The target is bacterial ribosome-binding factor A: MMQYRADRLAHELRNEISYIIARELKDPRVGFATITTARVSPDLRHARVFVSVFGPSEQQKETLAALNRAVGFIRRQLSGRLKLRHCPELQFAFDDSIERGAKMDELLAEVNQEQKAADSAATESDSES

We start from this antibody Fv, with heavy and light chain residues marked H: and L: and numbered sequentially along each chain: VH: QVQLVQSGAEVKKPGASVKVSCKASGYTFTNYSIHWVRQAPGQGLEWMGRIFPFIGFIKYAPRLQDRVTMTRDTSTSTVYMELSSLRSEDTAVYYCARDDDGGAGGFAYWGQGTTVTVSS VL: DVVMTQSPLSLPVTLGQPASISCKSSQSLDDGPYDALLNWFQQRPGQSPRRLIYEVSNRASGVPDRFSGSGSGTDFTLKISRVEAEDVGVYYCMQSQKGPHTFGQGTRLEIK

A model of the two together, with the target as the first chain:
């Protein structure tokens, strides 16, 4: 039962945070972020929101920092939209789970311009094999 | 409903390459990572890597990174896995699998599998 | 890489009796307030794997409640409270918390 609520909340957070970022946070740096997945702790007190961010490494770090600074605003929006008794503490993290190289970040910056370019931007890491 | 339909069986010689496709339907293709997992005959499962189709983020398993290439075509909602310099030990069933909707450990939906046989 | 070690590798069980499968990781999978990303899959003969349990103890949709998962740290267990004929197959644990994702060797469940 508790487990069922955590899964459902994670799904809703992913969708609603994507909406809030796209519509309510009109900072160009935040607009380059895409929510890929979310995890919610069993007690529903914590959520880790994974993002992929287009752009050079320094801009990606700045975007992630901006998202984490906006947690208070995002939590307020979520509480109203999801009718939550208690909104979890949010933390944004890069989707590449633990690490991303600066080289890959630079290649991925070109992806924002077109979907076809995304393949080209990722090619350096793909072409190793 | 979510479906992952893979290309048909392949027979290859050592040293060749194989490219397996996985066509996704029933969901927004670009929103979820697709993983590749293989299973040699009578053996267990081995994770090969994943691709997030929206922007082409890719993570390869370190043991395979010098021989595997993953790509996608968003216009056909299809991901591809190409394995080069094939060896007999690459004989296996190759599966694609999609991540779960949120927070979970992934692999919620699986393709039917593609048998690749490498023999001289 | 995190090595996942299952035991037993072969598990003959009488219909209606319980079954238990152990999965041990070479590193702790603890993740603070979050459950470990420890999953269980079932592969029936001739079929693709099917997810049973995710995040240690959560049953996937459509999975009967006779399946349960538990554990923490390095020690995890899948239990089947009453084995049915349809439960024949190979069971795998998998961790997706530390790169790369890794599976146990599999446990073949058979009816005696």
């Amino acid at each position: 039962m508790m487990q069922y609520r955590a899964d459902r909340l994670a799904h809703e957070l992913r969708n609603e945070i994507s909406y809030i970022i796209a519509r309510e946070l009109k900072d160009p740096r935040v607009g380059f972020a895409t929510i890929t997945t979310a995890r919610v702790s069993p007690d529903l007190r914590h959520a880790r929101v994974f993002v992929s961010v287009f752009g050079p490494s320094e801009q990606q770090k700045e975007t992630l920092a901006a998202l984490n600074r906006a947690v208070g605003f995002i939590r307020r929006q979520l509480s109203g939209r999801l009718k939550l008794r208690h909104c979890p503490e949010l933390q944004f993290a890069f989707d590449d789970s633990i690490e991303r190289g600066a080289k890959m970040d630079e290649l991925l910056a070109e992806v924002n311009q077109e979907q076809k370019a995304a393949d080209s931007a990722a090619t350096e890491s793909d072409s190793e094999s | 409903q979510v479906q992952l339909v893979q290309s048909g069986a392949e027979v290859k010689k050592p040293g060749a390459s194989v490219k397996v496709s996985c066509k996704a339907s029933g969901y927004t293709f670009t929103n979820y990572s697709i993983h590749w997992v293989r299973q040699a005959p009578g053996q267990g499962l081995e994770w090969m890597g994943r691709i997030f189709p929206f922007i082409g983020f890719i993570k390869y398993a370190p043991r395979l990174q010098d021989r595997v290439t993953m790509t996608r075509d968003t216009s056909t909602s299809t991901v591809y896995m190409e394995l080069s310099s094939l060896r007999s030990e690459d004989t296996a069933v190759y599966y694609c699998a999609r991540d779960d909707d949120g927070g979970a450990g992934g692999f919620a939906y699986w393709g039917q599998g593609t048998t690749v046989t490498v023999s001289s | 890489d995190v090595v996942m070690t299952q035991s037993p590798l072969s598990l003959p069980v009488t219909l209606g009796q319980p079954a238990s499968i152990s999965c041990k990781s070479s590193q702790s999978l603890d993740d603070g307030p979050y459950d470990a990303l420890l999953n269980w899959f079932q592969q029936r003969p001739g079929q693709s794997p099917r997810r049973l349990i995710y995040e240690v103890s959560n049953r996937a949709s459509g999975v009967p409640d006779r399946f349960s998962g538990s554990g923490s740290g390095t020690d995890f267990t899948l239990k089947i409270s009453r084995v049915e004929a349809e439960d024949v197959g190979v069971y795998y644990c998998m961790q997706s918390q530390k790169g790369p994702h890794t599976f146990g060797q599999g446990t073949r469940l058979e009816i005696k």

Every structure and binding outcome here is a computed prediction, not a measurement.

The H:Arg50Tyr/L:Asp31Asn change is predicted to hurt binding badly. In the starting design, H:Arg50 forms a salt bridge with target Asp95, and L:Asp31 pairs with target Arg39 and Arg48. The mutant has no reliable pose, plausibly because both charges are gone. We keep the starting design.

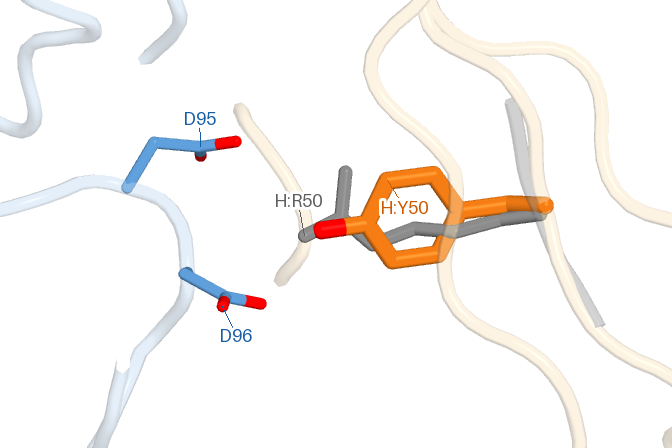
H:Arg50Tyr is laid onto the earlier pose, with the old side chain gray, the new one orange, and target Asp95 and Asp96 blue. Each close-up shows one of several predicted models, with close polar atoms joined by dashes; the text goes by what most predictions agree on, which may be fewer bonds.

Consider H:Phe57Asn/L:Tyr34Phe, which tends to improve predicted binding. L:Phe34 gives up the tyrosine's hydrogen bonds to the target backbone but still lies against target residues 39 to 41 and 46 to 48. H:Phe57 rested on target Ser52 and Arg100, whereas the asparagine only grazes Ser52. The pose shifts, bringing H:Phe52 onto that serine and L:Glu55 into a salt bridge with target Arg39. We can't divide the credit, and both swaps enter the running best.

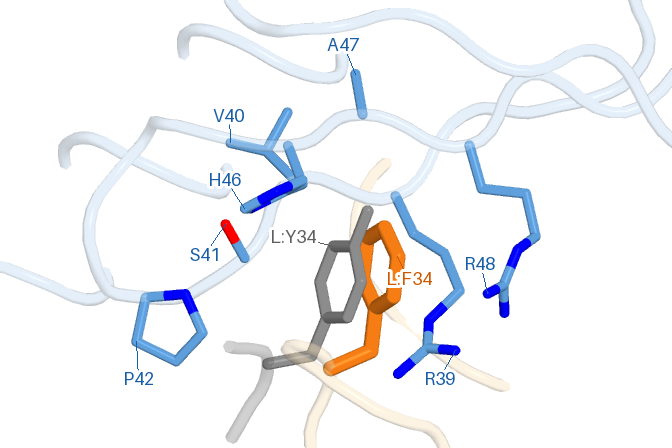
L:Tyr34Phe is shown with target Arg39, His46, Ala47 and Arg48.

The H:Ser33Tyr mutant is thought to leave this binder less able to bind the target. The serine hardly reaches target Asp95, while the tyrosine packs against it and makes a hydrogen bond. But the binder moves, and H:Tyr32, H:Phe54 and H:Asp101 lose their packing on target Arg14, Thr34 and His11, respectively. Those losses may outweigh the gain, and the serine stays.

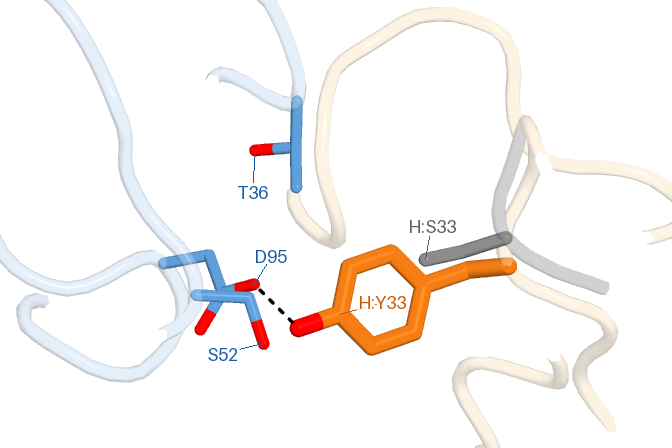
H:Ser33Tyr is shown with target Thr36, Ser52 and Asp95.

The L:Pro33Phe/L:Asp35Asn mutant probably binds about as well as the running best. L:Phe33 leans on target His46 as the proline did, and L:Asn35 keeps a backbone hydrogen bond to target Arg39, which needs no particular side chain. Heavy chain packing on target His11 and Arg14 slips away at little apparent cost. Neither swap is kept.

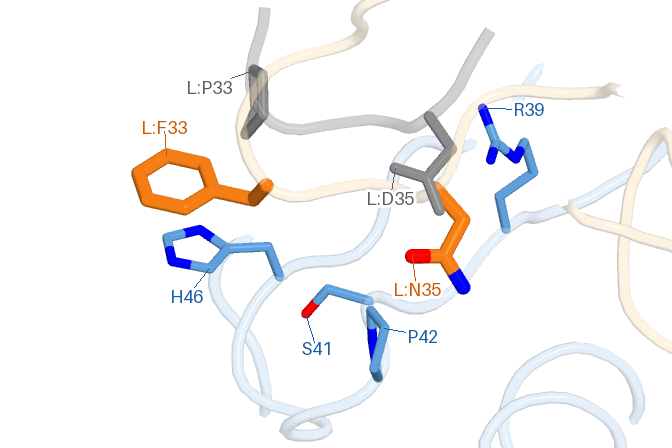
L:Pro33Phe/L:Asp35Asn appears beside target Arg39, Ser41, Pro42 and His46.

The H:Gly102Leu/L:Leu37Gln change hurts modelled binding. The glycine brushes target Asp7, Ala10, Thr37 and Ala38, while the leucine settles on Asp7 alone. L:Gln37 retains the packing on target Arg39. As the pose shifts, H:Gly103 loses its backbone hydrogen bond with target Ala38, and L:Tyr54 its packing on target Asp7. Added bulk may push the heavy chain loop off the target strand, though either swap could be responsible. We drop both.

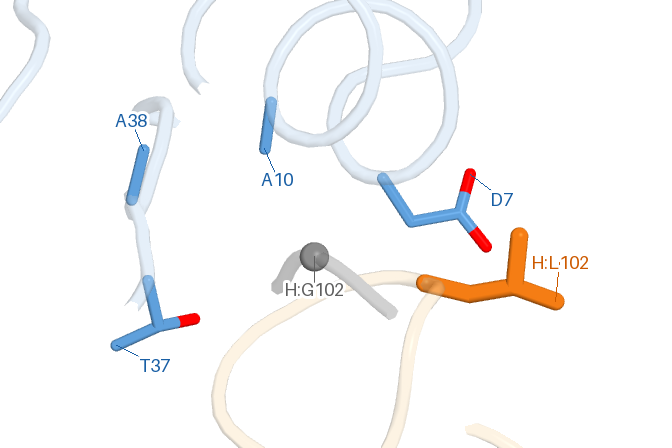
H:Gly102Leu is shown among target Asp7, Ala10, Thr37 and Ala38.

Now consider H:Phe54Trp/L:Phe34Gly, which is expected to worsen binding sharply. One swap enlarges the ring on target Thr34, and the other removes the ring lying across target Arg39, His46 and their neighbours. No dependable pose emerges, so blaming the missing ring is only an inference. The running best stands.

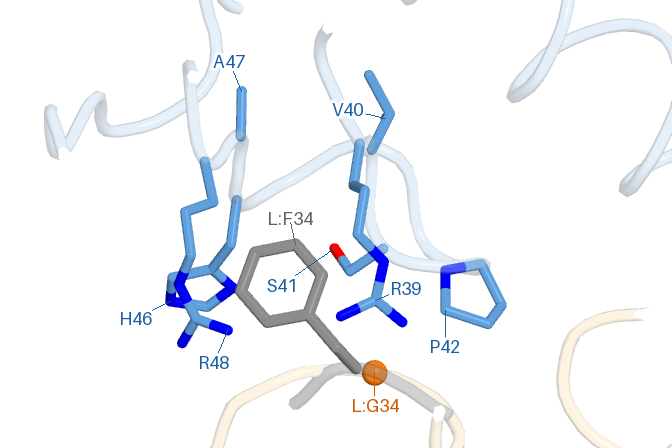
L:Phe34Gly is laid onto the earlier pose near target Arg39, His46 and Arg48.

The H:Asn57Leu/L:Gln97Glu mutant is predicted to be about as able to bind as the running best. Leucine, like asparagine, only skims target Ser52. L:Glu97 trades a faint contact with target Ser97 for one with Arg39, without forming a salt bridge. Neither is carried forward.

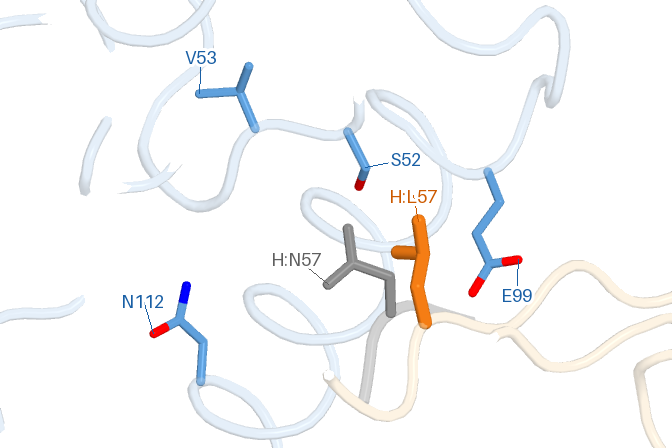
H:Asn57Leu is shown with target Ser52, Val53 and Glu99.

The H:Ser33Tyr/H:Asn57Leu mutant binds the target far better, probably. Where the serine scarcely met target Asp95, H:Tyr33 hydrogen bonds to it and packs against target Thr37. H:Leu57 adds light contacts with target Thr36 and Asp95 to the one with Ser52. In the shifted pose, H:Ile55 meets target Thr34, H:Asp101 gains a backbone hydrogen bond to target His11, and the backbone bond with target Ala38 passes from H:Gly103 to H:Gly102. H:Tyr32 and H:Phe52 stop packing on target Arg14 and Ser52.

Remember that the tyrosine alone was predicted to hurt, and the leucine made little difference with another partner. The two seem to cooperate, perhaps by favoring a pose that accommodates the ring. This becomes the running best.

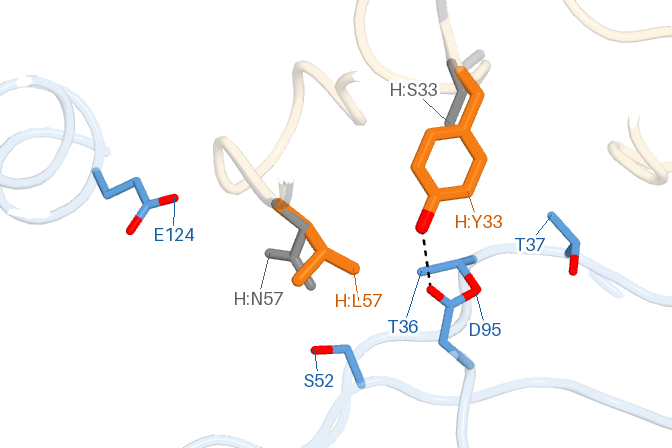
H:Ser33Tyr/H:Asn57Leu appears with target Thr36, Thr37, Ser52 and Asp95, with the old binder laid onto the new pose.

The H:Leu57Ile/L:Asp31Thr change severely hurts predicted binding, and no trustworthy pose remains. H:Leu57 made only glancing contacts, whereas L:Asp31 held target Arg39 and Arg48 through salt bridges that threonine cannot form. That makes the lost charge the natural suspect, although isoleucine's branching could matter too. Both swaps are discarded.

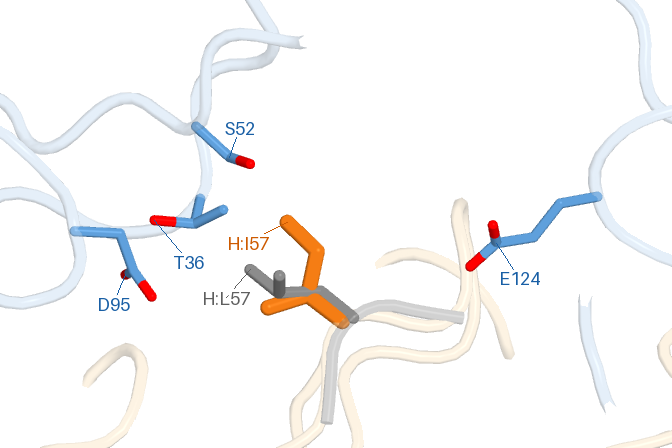
H:Leu57Ile is laid onto the earlier pose beside target Thr36, Ser52 and Asp95.

Take H:Tyr33Gln/L:Phe34Trp, which greatly worsens computed binding. It removes the ring that engages target Thr37 and Asp95, and enlarges the one beside target Arg39 and His46. Glutamine may cover too little surface, or tryptophan may need too much room, but the pose is too uncertain to tell. We keep neither.

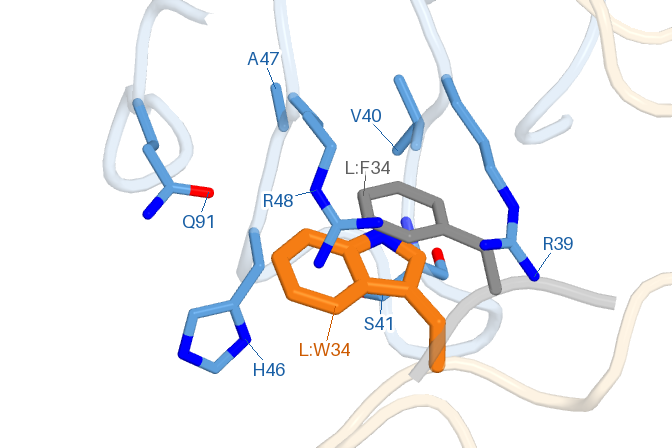
L:Phe34Trp is shown with target Arg39, His46, Arg48 and Gln91.

The H:Phe54Lys mutant is thought to leave this binder better able to bind the target. The phenylalanine sat against target Thr34, and the lysine only just reaches it. The contacts don't explain the gain, though a flexible, charged side chain may suit a partly exposed spot better than a hydrophobic ring. The lysine joins the running best.

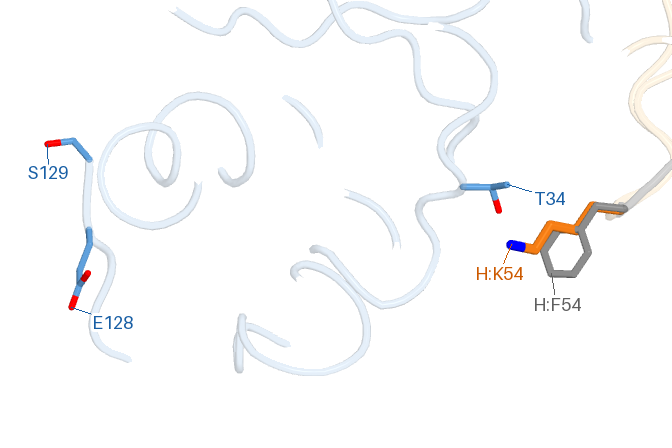
H:Phe54Lys is shown with target Thr34, Glu128 and Ser129.

The H:Tyr33Phe/L:Asp35Pro mutant probably binds about equally well. Without the hydroxyl, H:Phe33 loses hydrogen bonds to target Asp95 and Ser97, but it covers Thr36 as well as Thr37. L:Pro35 preserves the backbone bond to target Arg39 and adds packing on Pro42. The ring may matter more than its hydroxyl, or the gains may offset the losses. The running best is unchanged.

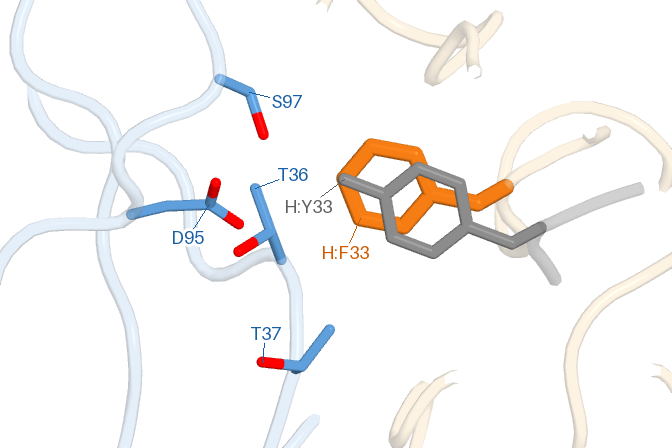
H:Tyr33Phe appears beside target Thr36, Thr37, Asp95 and Ser97.

The L:Phe34Thr/L:Glu55Tyr change is predicted to hurt binding heavily. Both original residues engage target Arg39, one by packing and the other by a salt bridge. Losing the ring and the charge together may be why the mutant finds no convincing pose. We set it aside.

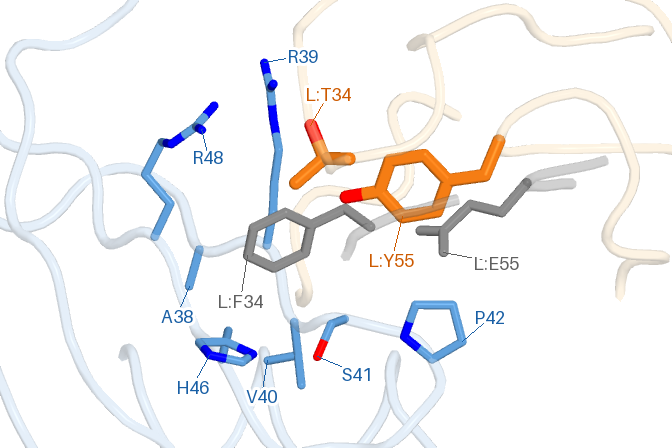
L:Phe34Thr/L:Glu55Tyr is shown with target Arg39, His46 and Arg48.

Consider L:Phe34Gln, which is expected to make binding much worse. Here the ring is replaced with nothing else changed, and that is enough to leave the complex without a reliable pose. A flexible amide presumably cannot match a flat hydrophobic face laid across two target strands. The phenylalanine stays.

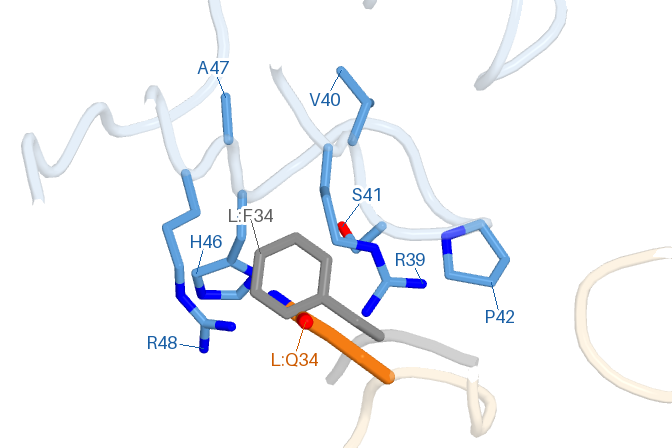
L:Phe34Gln is laid onto the earlier pose near target Arg39, Ser41 and His46.

The L:Gln97Ser mutant is thought to leave binding much as it was. The glutamine only grazed target Arg39, and the serine makes no lasting contact, so there is apparently little to lose. Elsewhere, H:Leu57 and H:Lys59 pick up packing on target Glu99 and Asp96. The swap is not adopted.

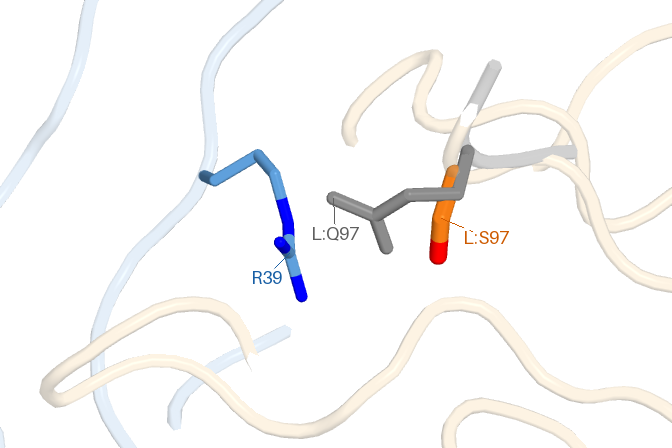
L:Gln97Ser is shown with target Arg39.

The L:Phe34Asp mutant binds far worse, probably, and cannot be placed with confidence. You might expect an acid to suit target Arg39 and Arg48. But the phenylalanine also covers target Val40, Ser41, His46 and Ala47, and a short carboxylate, costly to strip of water, is likely a poor substitute. It is not kept.

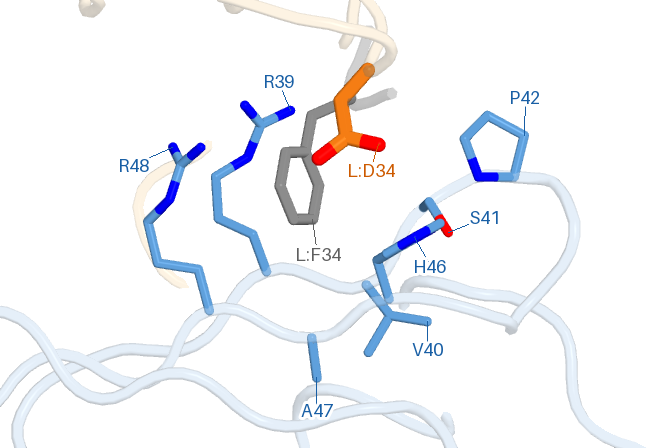
L:Phe34Asp is laid onto the earlier pose near target Arg39, His46 and Arg48.

So the best design overall carries H:Ser33Tyr/H:Phe54Lys/H:Phe57Leu/L:Tyr34Phe. It has a confidently modelled interface and is predicted to bind far better than the start: VH: QVQLVQSGAEVKKPGASVKVSCKASGYTFTNYYIHWVRQAPGQGLEWMGRIFPKIGLIKYAPRLQDRVTMTRDTSTSTVYMELSSLRSEDTAVYYCARDDDGGAGGFAYWGQGTTVTVSS VL: DVVMTQSPLSLPVTLGQPASISCKSSQSLDDGPFDALLNWFQQRPGQSPRRLIYEVSNRASGVPDRFSGSGSGTDFTLKISRVEAEDVGVYYCMQSQKGPHTFGQGTRLEIK

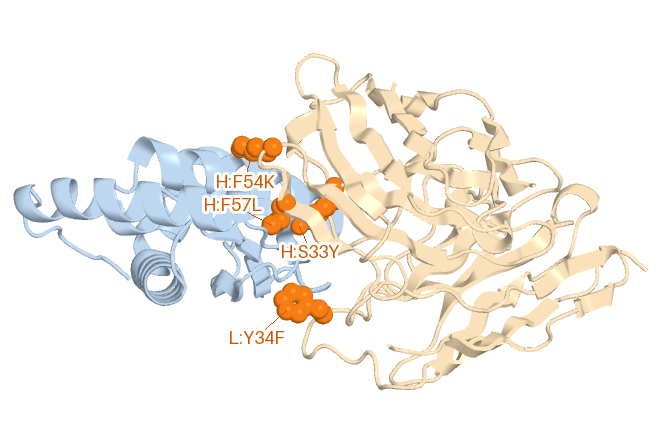
The whole complex shows the target in pale blue and the binder in pale orange, with side chains that differ from the start as orange spheres.

What does this target want from a binder? Most clearly, the predictions favor L:Phe34 lying across the strands that bear target Arg39 and Arg48. Tyrosine is workable there, but glutamine and aspartate are strongly disfavored, as are the double mutants containing glycine, threonine or tryptophan. They also favor complementary charges, with L:Asp31 and L:Glu55 toward those arginines and H:Arg50 toward target Asp95, although each was only replaced alongside another swap.

On the heavy chain, they favor an aromatic ring at H:33 over target Thr37, paired with H:Leu57, and lysine over phenylalanine at H:54. A small H:Gly102, its backbone bonded to target Ala38, also looks worth keeping. Positions L:33, L:35 and L:97 appear more forgiving. Above all, the predictions advise against giving up the ring at L:34 or neutralizing the salt bridges.